# Shaping a minibinder against a DUF3304 protein

The starting design was a 94-residue minibinder that laid two strands and its second helix against a DUF3304 domain-containing protein from Enterobacterales. All structures and binding outcomes here were computed, and none was tested experimentally.

Target sequence: MILEIHSEIDRPILGFSVNGVAGANAFANGGGSITCCGDVSGDTAEVIWTLSTTRTQYNAGMRLEKRNMTLPLPKREWGENYLHVHFMPGDKVLLGWSKDSFSPYEDLHNGGYKTRVRQDVKDKLYGTGKMN

Starting binder: SEEERLIARLERGFALLREKFGISERNLRLFRDSDGSLKISYVYLKRDDDTSQEVPAEQALDGLTEESVDEIIFFFDQLYSFYLGVKGEPLPAV

Predicted complex (target, then binder):
């Protein structure tokens, strides 16, 4: 299976793993980096990631930091060979399976200033959406 | 063209990184895919207490600017410094 990283944080990610399976890396606010050919399974996901710095952040005195969290591993459906990992501000992580390189959380809308993750997903994640 | 100039800068930065960290050319390289997109093919080291495993990775690039070329080179400088344990100053901005 393929691990794909998506980042909406302003620090680069030097690496991450899900249940010990190594993923790739992301530039600040970056994504689309992939690794092949791990196998992520089980009922839970232990996500470990290492934050780096941009040159500007480094010159301001920032250094590498390590993070971790454990969350439920989504159920994998037949034919889903991509596991998408979204790193979000506030040490939040989203996991989702898909059959192709497009994340289940991705905003596929064509225009404007868009977050990579859909606004309704962010509203739920942060508790900032209006209740209807 | 401006893109060719920026590609040449990035390739020079990668050559310096390969020399600094003893990385083979195949383990950090810039290439153009069949769809015309610019990509980085590299090897990421999975850190383990007793072993290191090479993990092949790929990153698509959405254009290049003066700033992004420097940040890409700096990113890999930090990456390989961390995983290979090499101490030293980051490469200067190009």
């Amino acid at each position: 299976m393929i691990l794909e990283i998506h980042s909406e944080i302003d620090r680069p990610i030097l690496g991450f793993s899900v249940n010990g399976v190594a993923g790739a890396n992301a530039f600040a606010n970056g994504g689309g980096s992939i690794t092949c050919c791990g196998d992520v399974s089980g009922d839970t996901a232990e996500v470990i990631w290492t934050l780096s710095t941009t040159r500007t952040q480094y010159n301001a005195g920032m250094r590498l930091e390590k993070r971790n969290m454990t969350l439920p591993l989504p159920k994998r459906e037949w034919g889903e060979n991509y596991l998408h990992v979204h790193f979000m501000p506030g040490d939040k992580v989203l996991l989702g399976w898909s059959k192709d390189s497009f994340s289940p959380y991705e905003d596929l809308h064509n225009g404007g200033y868009k977050t990579r993750v859909r606004q309704d997903v962010k509203d739920k994640l942060y508790g900032t959406g209006k209740m209807n | 063209s401006e893109e060719e100039r920026l590609i040449a800068r990035l390739e020079r930065g990668f050559a310096l990184l390969r020399e600094k960290f003893g990385i083979s050319e195949r383990n950090l390289r810039l290439f153009r895919d069949s769809d015309g997109s610019l990509k980085i093919s590299y090897v990421y080291l999975k850190r383990d207490d007793d072993t290191s495993q090479e993990v092949p990775a790929e990153q698509a690039l959405d254009g290049l600017t003066e700033e992004s070329v420097d940040e890409i080179i700096f990113f890999f400088d930090q990456l390989y410094s961390f995983y290979l344990g090499v101490k030293g100053e980051p490469l200067p901005a190009v």

On the binder's helix, Phe75, Leu79 and Phe82 gathered around target Leu14, while Asp70, Glu71 and Phe74 met the patch formed by target Thr54, Arg55 and Tyr58. On the binder's second strand, Tyr42 and Tyr44 lay against target Asn25. Each variant mutated the baseline, meaning the best binder so far.

## 1. Gln53Glu and Pro92Glu

The prediction for Gln53Glu with Pro92Glu was essentially flat binding. Position 53, on the third strand, had no stable target contact with either side chain, and loop position 92 only grazed target Arg55. Neither new acid formed a salt bridge, and the baseline stayed.

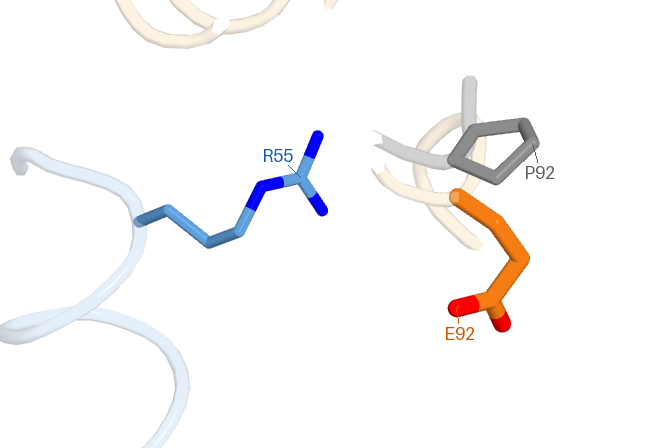
Pro92Glu near target Arg55, with the old side chain gray, the new one orange and the target blue. Dashes in these pictures mark polar contacts in a single prediction; a bond that most other predictions lack is treated as absent in the text.

## 2. Lys46Tyr and Phe76Tyr

Lys46Tyr with Phe76Tyr read as a gain in predicted binding, and both were kept. On the second strand, Lys46 had touched target Ala22 and hydrogen-bonded to the backbone of target Gly20. Tyrosine spread across target Gly15, Phe16, Ser17 and Ala22 and bonded to the serine; small residues like glycine leave room for a flat ring. Helix position 76 gained packing against target Phe27, so either mutation could have helped.

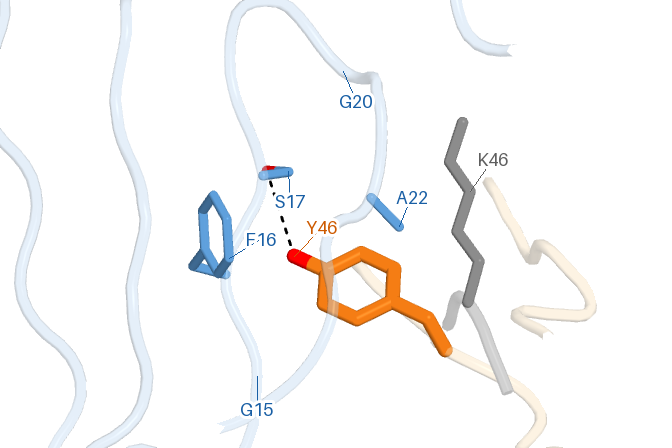
Lys46Tyr with target Gly15, Phe16, Ser17, Gly20 and Ala22.

## 3. Asp62Glu, Ile72Trp, Phe74Asp and Leu79Tyr

Applied to the baseline, Asp62Glu, Ile72Trp, Phe74Asp and Leu79Tyr strongly disfavored modelled binding. Along the helix, position 72 lost target Phe27, position 74 lost target Thr54, Arg55 and Tyr58, and position 79 moved from target Leu14 to Asn25. Loop residue Glu62 made only glancing contact. Lost helix packing probably explained the drop.

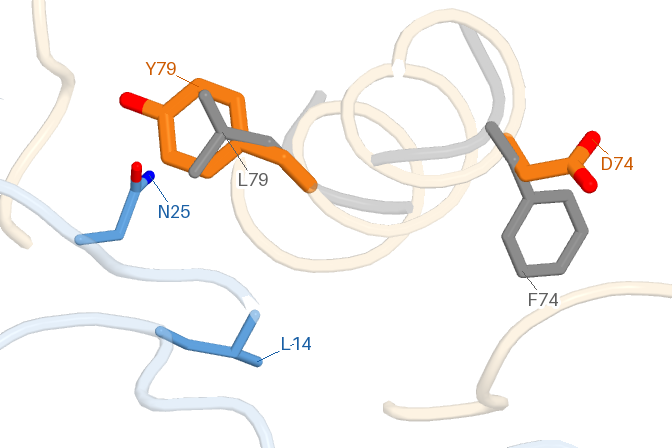
Phe74Asp and Leu79Tyr near target Leu14 and Asn25, with the old binder overlaid on the new pose.

## 4. Lys20Arg, Tyr42Gln, Ala60Pro and Phe82His

After Lys20Arg, Tyr42Gln, Ala60Pro and Phe82His, the interface was predicted to be more stable, and all four entered the baseline. Gln42 preserved the hydrogen bond to target Asn25, and Pro60 reached target Gly32. His82 still met target Leu14 and Leu64 but lost target Thr50, while Arg20 stayed off the interface. Binder Glu58 and Gln59 gained hydrogen bonds to target Ser33 and Asn25, respectively, suggesting a better-seated third strand.

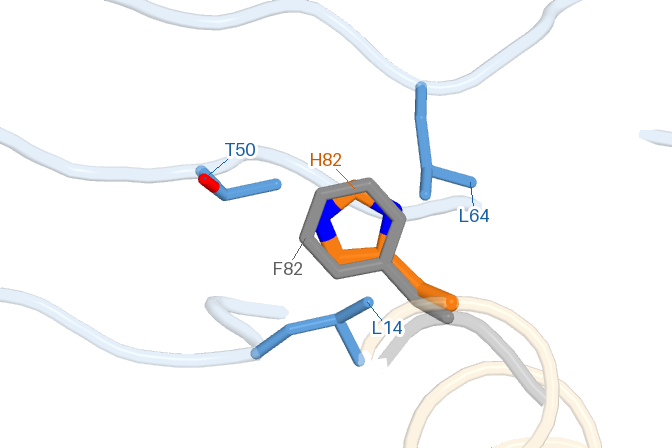
Phe82His with target Leu14, Thr50 and Leu64.

## 5. Gln53Ile and Glu58His

Following Gln53Ile and Glu58His, the complex showed impaired computed binding. Gln53 had by now been bonding to the backbone of target Gly20 and Ala22, which isoleucine's side chain cannot do. Position 58 kept its backbone bond to target Ser33, making position 53 the likelier cause.

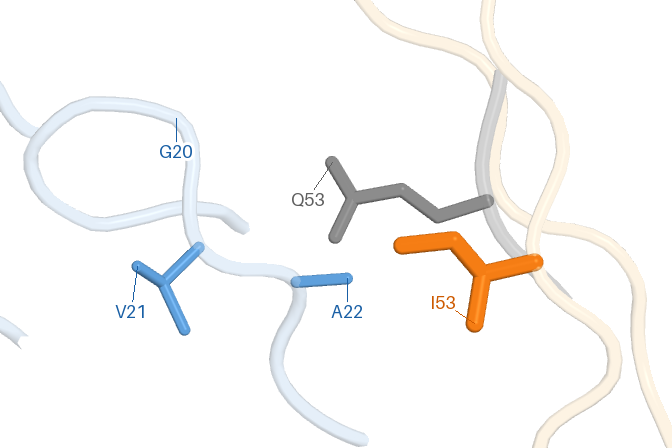
Gln53Ile beside target Gly20, Val21 and Ala22.

## 6. Leu45Asp, Pro56Ala and Pro60Val

With Leu45Asp, Pro56Ala and Pro60Val, predicted association was favored over the baseline, and all three were carried forward. Their own contacts did not explain this: position 45 had none, 56 still brushed target Ile34 and Thr35, and 60 lost target Gly32. The benefit may have been indirect, since binder Tyr44 regained its bond to target Asn25 and binder Asp48 engaged target Ser17 and Ile48.

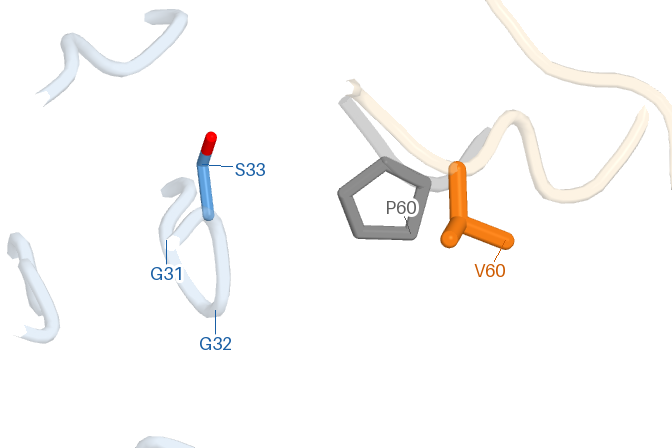
Pro60Val near target Gly31, Gly32 and Ser33.

## 7. Val55Glu and Leu91Tyr

For Val55Glu with Leu91Tyr, predicted binding was sharply down. Val55 had only skimmed the target, whereas glutamate pressed against target Thr35 and Cys36. Loop position 91 kept its backbone bond to target Arg55. Binder Tyr46 lost target Gly15, Phe16 and Ser17, suggesting a costly shift of the strands.

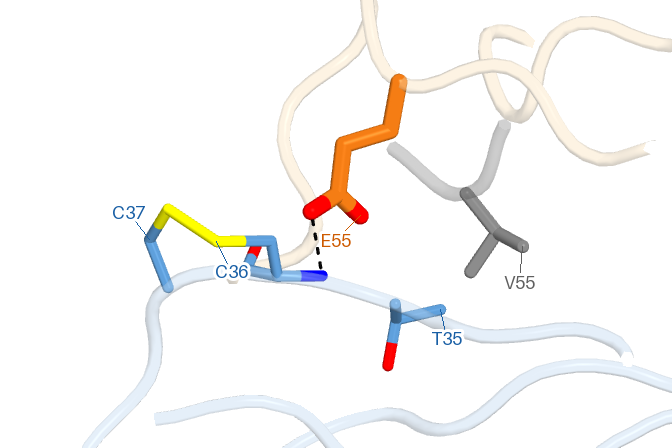
Val55Glu near target Thr35, Cys36 and Cys37, with the old binder overlaid on the new pose.

## 8. Gln53Leu, Leu79Trp and Pro90Phe

Gln53Leu, Leu79Trp and Pro90Phe amounted to a large loss in modelled binding. Trp79 added a bond to the backbone of target Leu14, and Phe90 stayed against target Tyr58. However, Leu53 lost target Ala22, and binder Tyr44 and Asp48 lost hydrogen bonds. These strand losses apparently outweighed the gains.

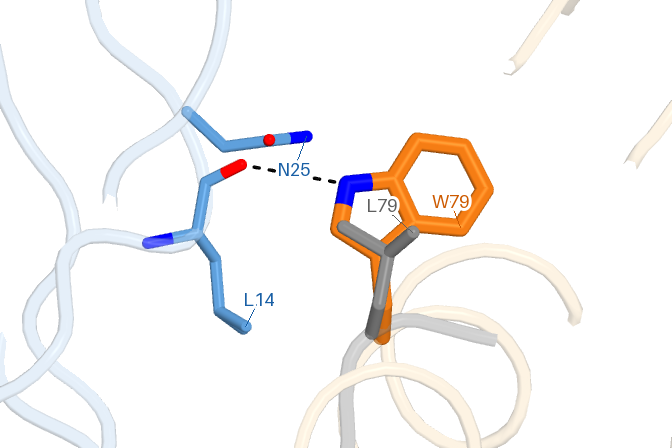
Leu79Trp with target Leu14 and Asn25.

## 9. Gln42Tyr, Tyr46Glu and Gln78Arg

Introducing Gln42Tyr, Tyr46Glu and Gln78Arg strongly disfavored predicted binding. Tyr42 still bonded to target Asn25, but Glu46 could not reproduce the ring's broad packing, and Arg78 loosened the helix's contact with target Leu14. Putting charges against these uncharged surfaces was probably costly.

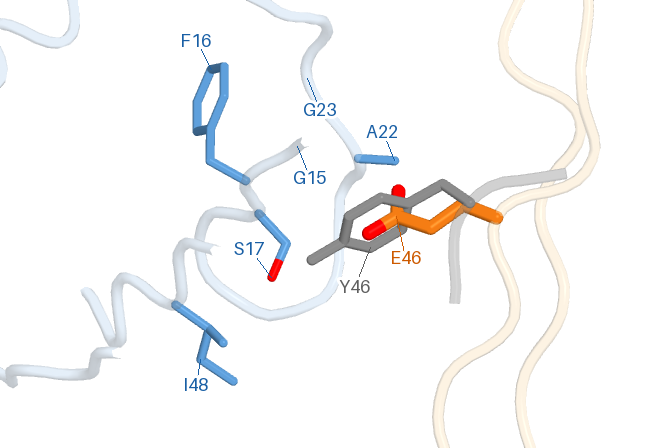
Tyr46Glu with target Gly15, Phe16, Ser17 and Ala22.

## 10. Ile40Gly, Ala56Thr and Leu79Lys

The modelled interface after Ile40Gly, Ala56Thr and Leu79Lys was far less stable. Strand positions 40 and 56 gave up only faint contacts, although glycine may also have weakened the sheet. Lys79 still lay against target Leu14, but plausibly paid for bringing a charge to that hydrophobic patch.

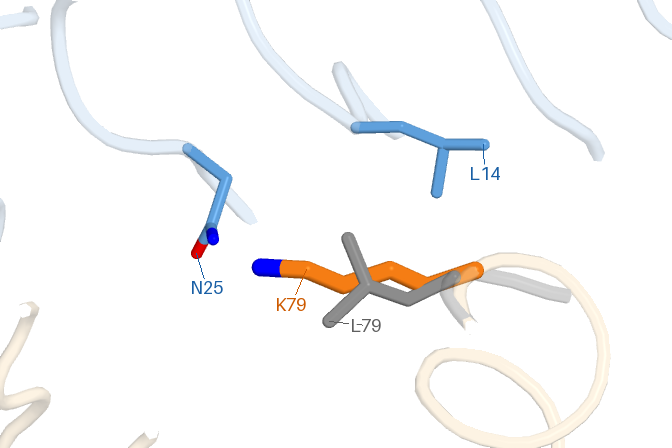
Leu79Lys with target Leu14 and Asn25.

## 11. Asp48Tyr, Glu71Leu and Tyr83Gln

Following Asp48Tyr, Glu71Leu and Tyr83Gln, predicted binding was severely impaired. Asp48 had bonded to target Ser17, Glu71 had bonded to the backbone of target Arg55, and Tyr83 had covered target Leu14. No reliable bound arrangement emerged, so the new contacts could not be assessed.

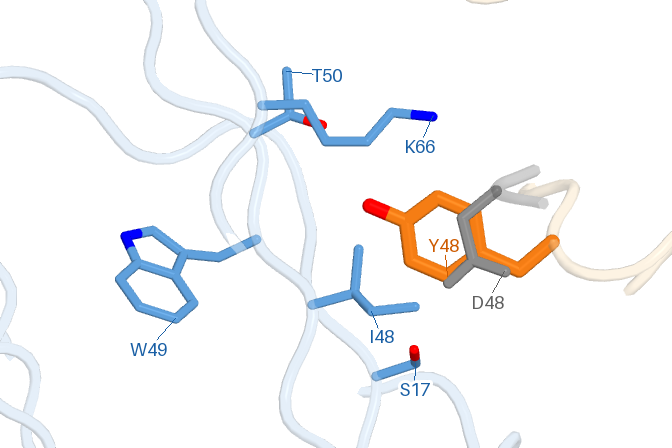
Asp48Tyr overlaid on the earlier pose, near target Ser17, Ile48 and Lys66.

## 12. Gln53Phe, Tyr76Met and Pro90Phe

For the binder carrying Gln53Phe, Tyr76Met and Pro90Phe, computed association was disfavored relative to the baseline. Met76 and Phe90 retained target Phe27 and Tyr58, respectively. Phe53 rested on target Val21 and Ala22 but lost glutamine's hydrogen bond, again suggesting that this exposed backbone suited a polar partner.

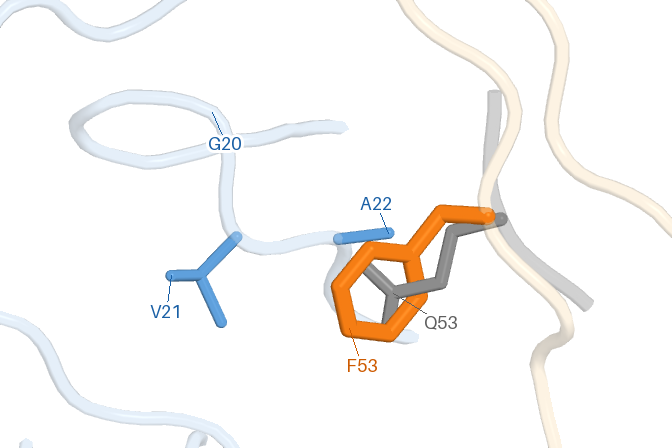
Gln53Phe beside target Gly20, Val21 and Ala22.

## 13. Gln53Glu, Gly63Asn, Tyr76Phe and Gln78Phe

The prediction for Gln53Glu, Gly63Asn, Tyr76Phe and Gln78Phe was a steep fall in binding. Positions 53 and 76 kept their contacts, and loop position 63 had none. Phe78 reached beyond target Leu14 to target Tyr58 and Leu64, but binder Leu79 and His82 lost packing. The ring may have crowded its neighbors, though its effect was not isolated.

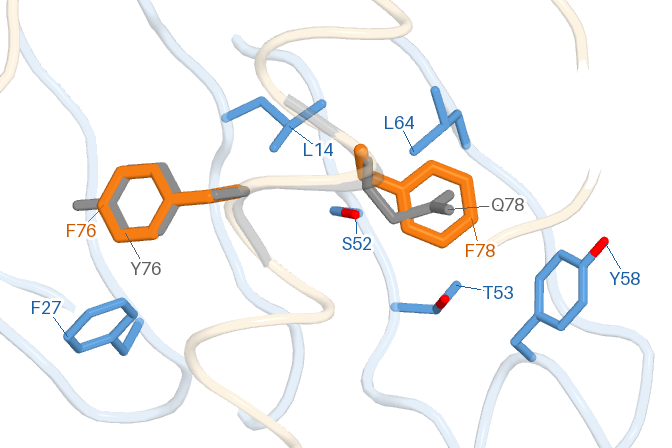
Gln78Phe and Tyr76Phe with target Leu14, Phe27, Tyr58 and Leu64.

## 14. Glu71Phe, Gln78Glu and Leu79Tyr

Glu71Phe, Gln78Glu and Leu79Tyr came out as a heavy loss for predicted binding. Glu71 had held target Thr54 and Arg55, while the other two helix residues had met target Leu14. The variant could not be placed with confidence, leaving the cause unresolved.

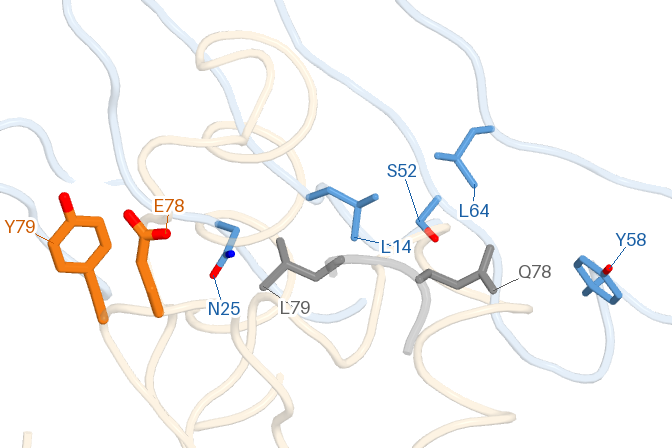
Gln78Glu and Leu79Tyr overlaid on the earlier pose, near target Leu14, Asn25 and Tyr58.

## 15. Glu58Trp, Glu89Gln and Leu91Arg

Applied to the baseline, Glu58Trp, Glu89Gln and Leu91Arg were about neutral for modelled binding and were not kept. Position 58 bonded to target Ser33 through its own backbone, which probably explained its tolerance of tryptophan. In the loop, Gln89 lost a light touch on target Tyr58 and Arg91 lost the bond to target Arg55, with no evident net cost.

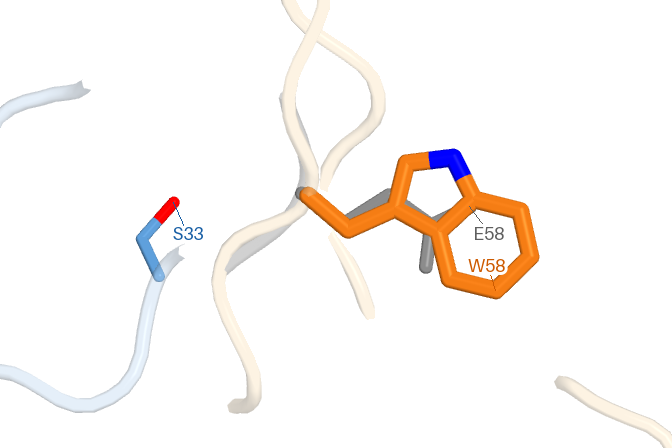
Glu58Trp beside target Ser33.

## 16. Phe74Trp, Leu79Tyr and Leu91Arg

After Phe74Trp, Leu79Tyr and Leu91Arg, the interface was expected to be much less stable. Both helix positions kept their partners, and Trp74 added a bond to the backbone of target Thr53. Arg91 again lost target Arg55, a change tolerated before. Binder Tyr44, Tyr46 and Asp48 all lost contacts, so extra helix bulk may have unseated the second strand.

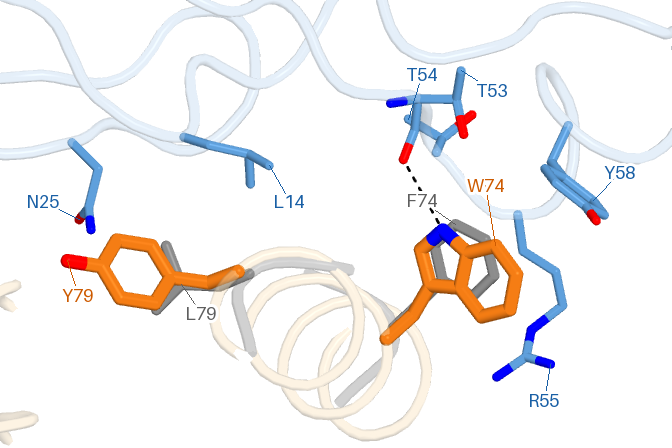
Phe74Trp and Leu79Tyr with target Leu14, Thr53, Thr54, Arg55 and Tyr58.

## 17. Thr51Leu, Val55Gln and Leu79Tyr

Following Thr51Leu, Val55Gln and Leu79Tyr, the complex showed weaker predicted binding. Leu51 traded a hydrogen bond to target Gly20 for packing against target Ala22, Gln55 settled on target Thr35, and Tyr79 stayed on target Leu14. As in variant 7, binder Tyr46 lost most of its packing, a plausible cause.

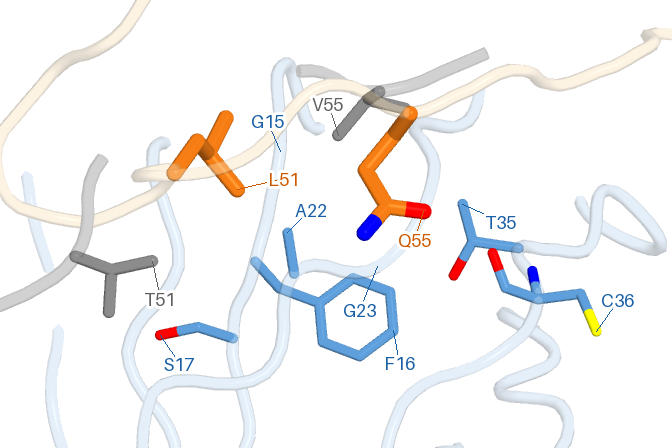
Val55Gln and Thr51Leu with target Gly15, Phe16, Ser17, Ala22 and Thr35.

## What the target wants from a binder

Variant 6 was the best design, with a confidently modelled interface and far better predicted binding than the start. It carried Lys20Arg, Tyr42Gln, Leu45Asp, Lys46Tyr, Pro56Ala, Ala60Val, Phe76Tyr and Phe82His.

Final binder: SEEERLIARLERGFALLRERFGISERNLRLFRDSDGSLKISQVYDYRDDDTSQEVAAEQVLDGLTEESVDEIIFFYDQLYSHYLGVKGEPLPAV

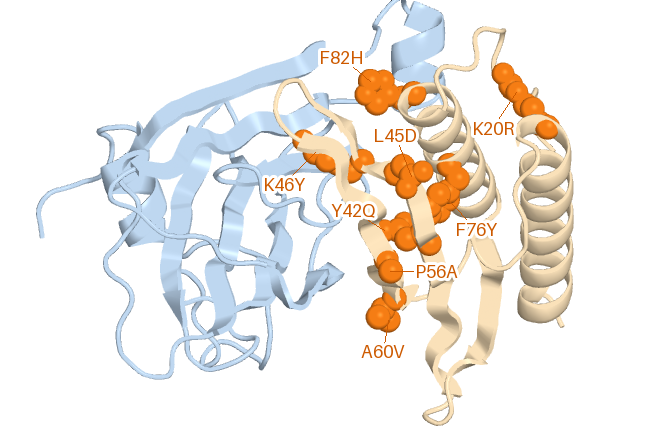
The final complex, with the target pale blue, the binder pale orange and side chains that differ from the start as orange spheres.

Because mutations always came in groups, preferences at single positions remained inferences. On the binder's strands, the predictions favored tyrosine at 46, over target Gly15 to Ser17, and hydrogen-bonding side chains around it: Gln42, Tyr44 and Gln59 for target Asn25, Asp48 for target Ser17, and Thr51 and Gln53 for exposed target backbone.

On the helix, they favored Asp70, Glu71 and Phe74 against target Arg55, and the hydrophobic surfaces of Ile72, Phe75 and Tyr76 against target Phe27. Target Leu14 was best enclosed by binder Leu79, together with Phe75, Gln78, His82 and Tyr83.

The predictions argued against charge at binder position 46, nonpolar replacements at 53 or 71, longer polar side chains at 55, replacing Phe74, and rings or charges at 78 or 79. Above all, they favored keeping strands and helix seated together, since a new local contact often came with losses elsewhere.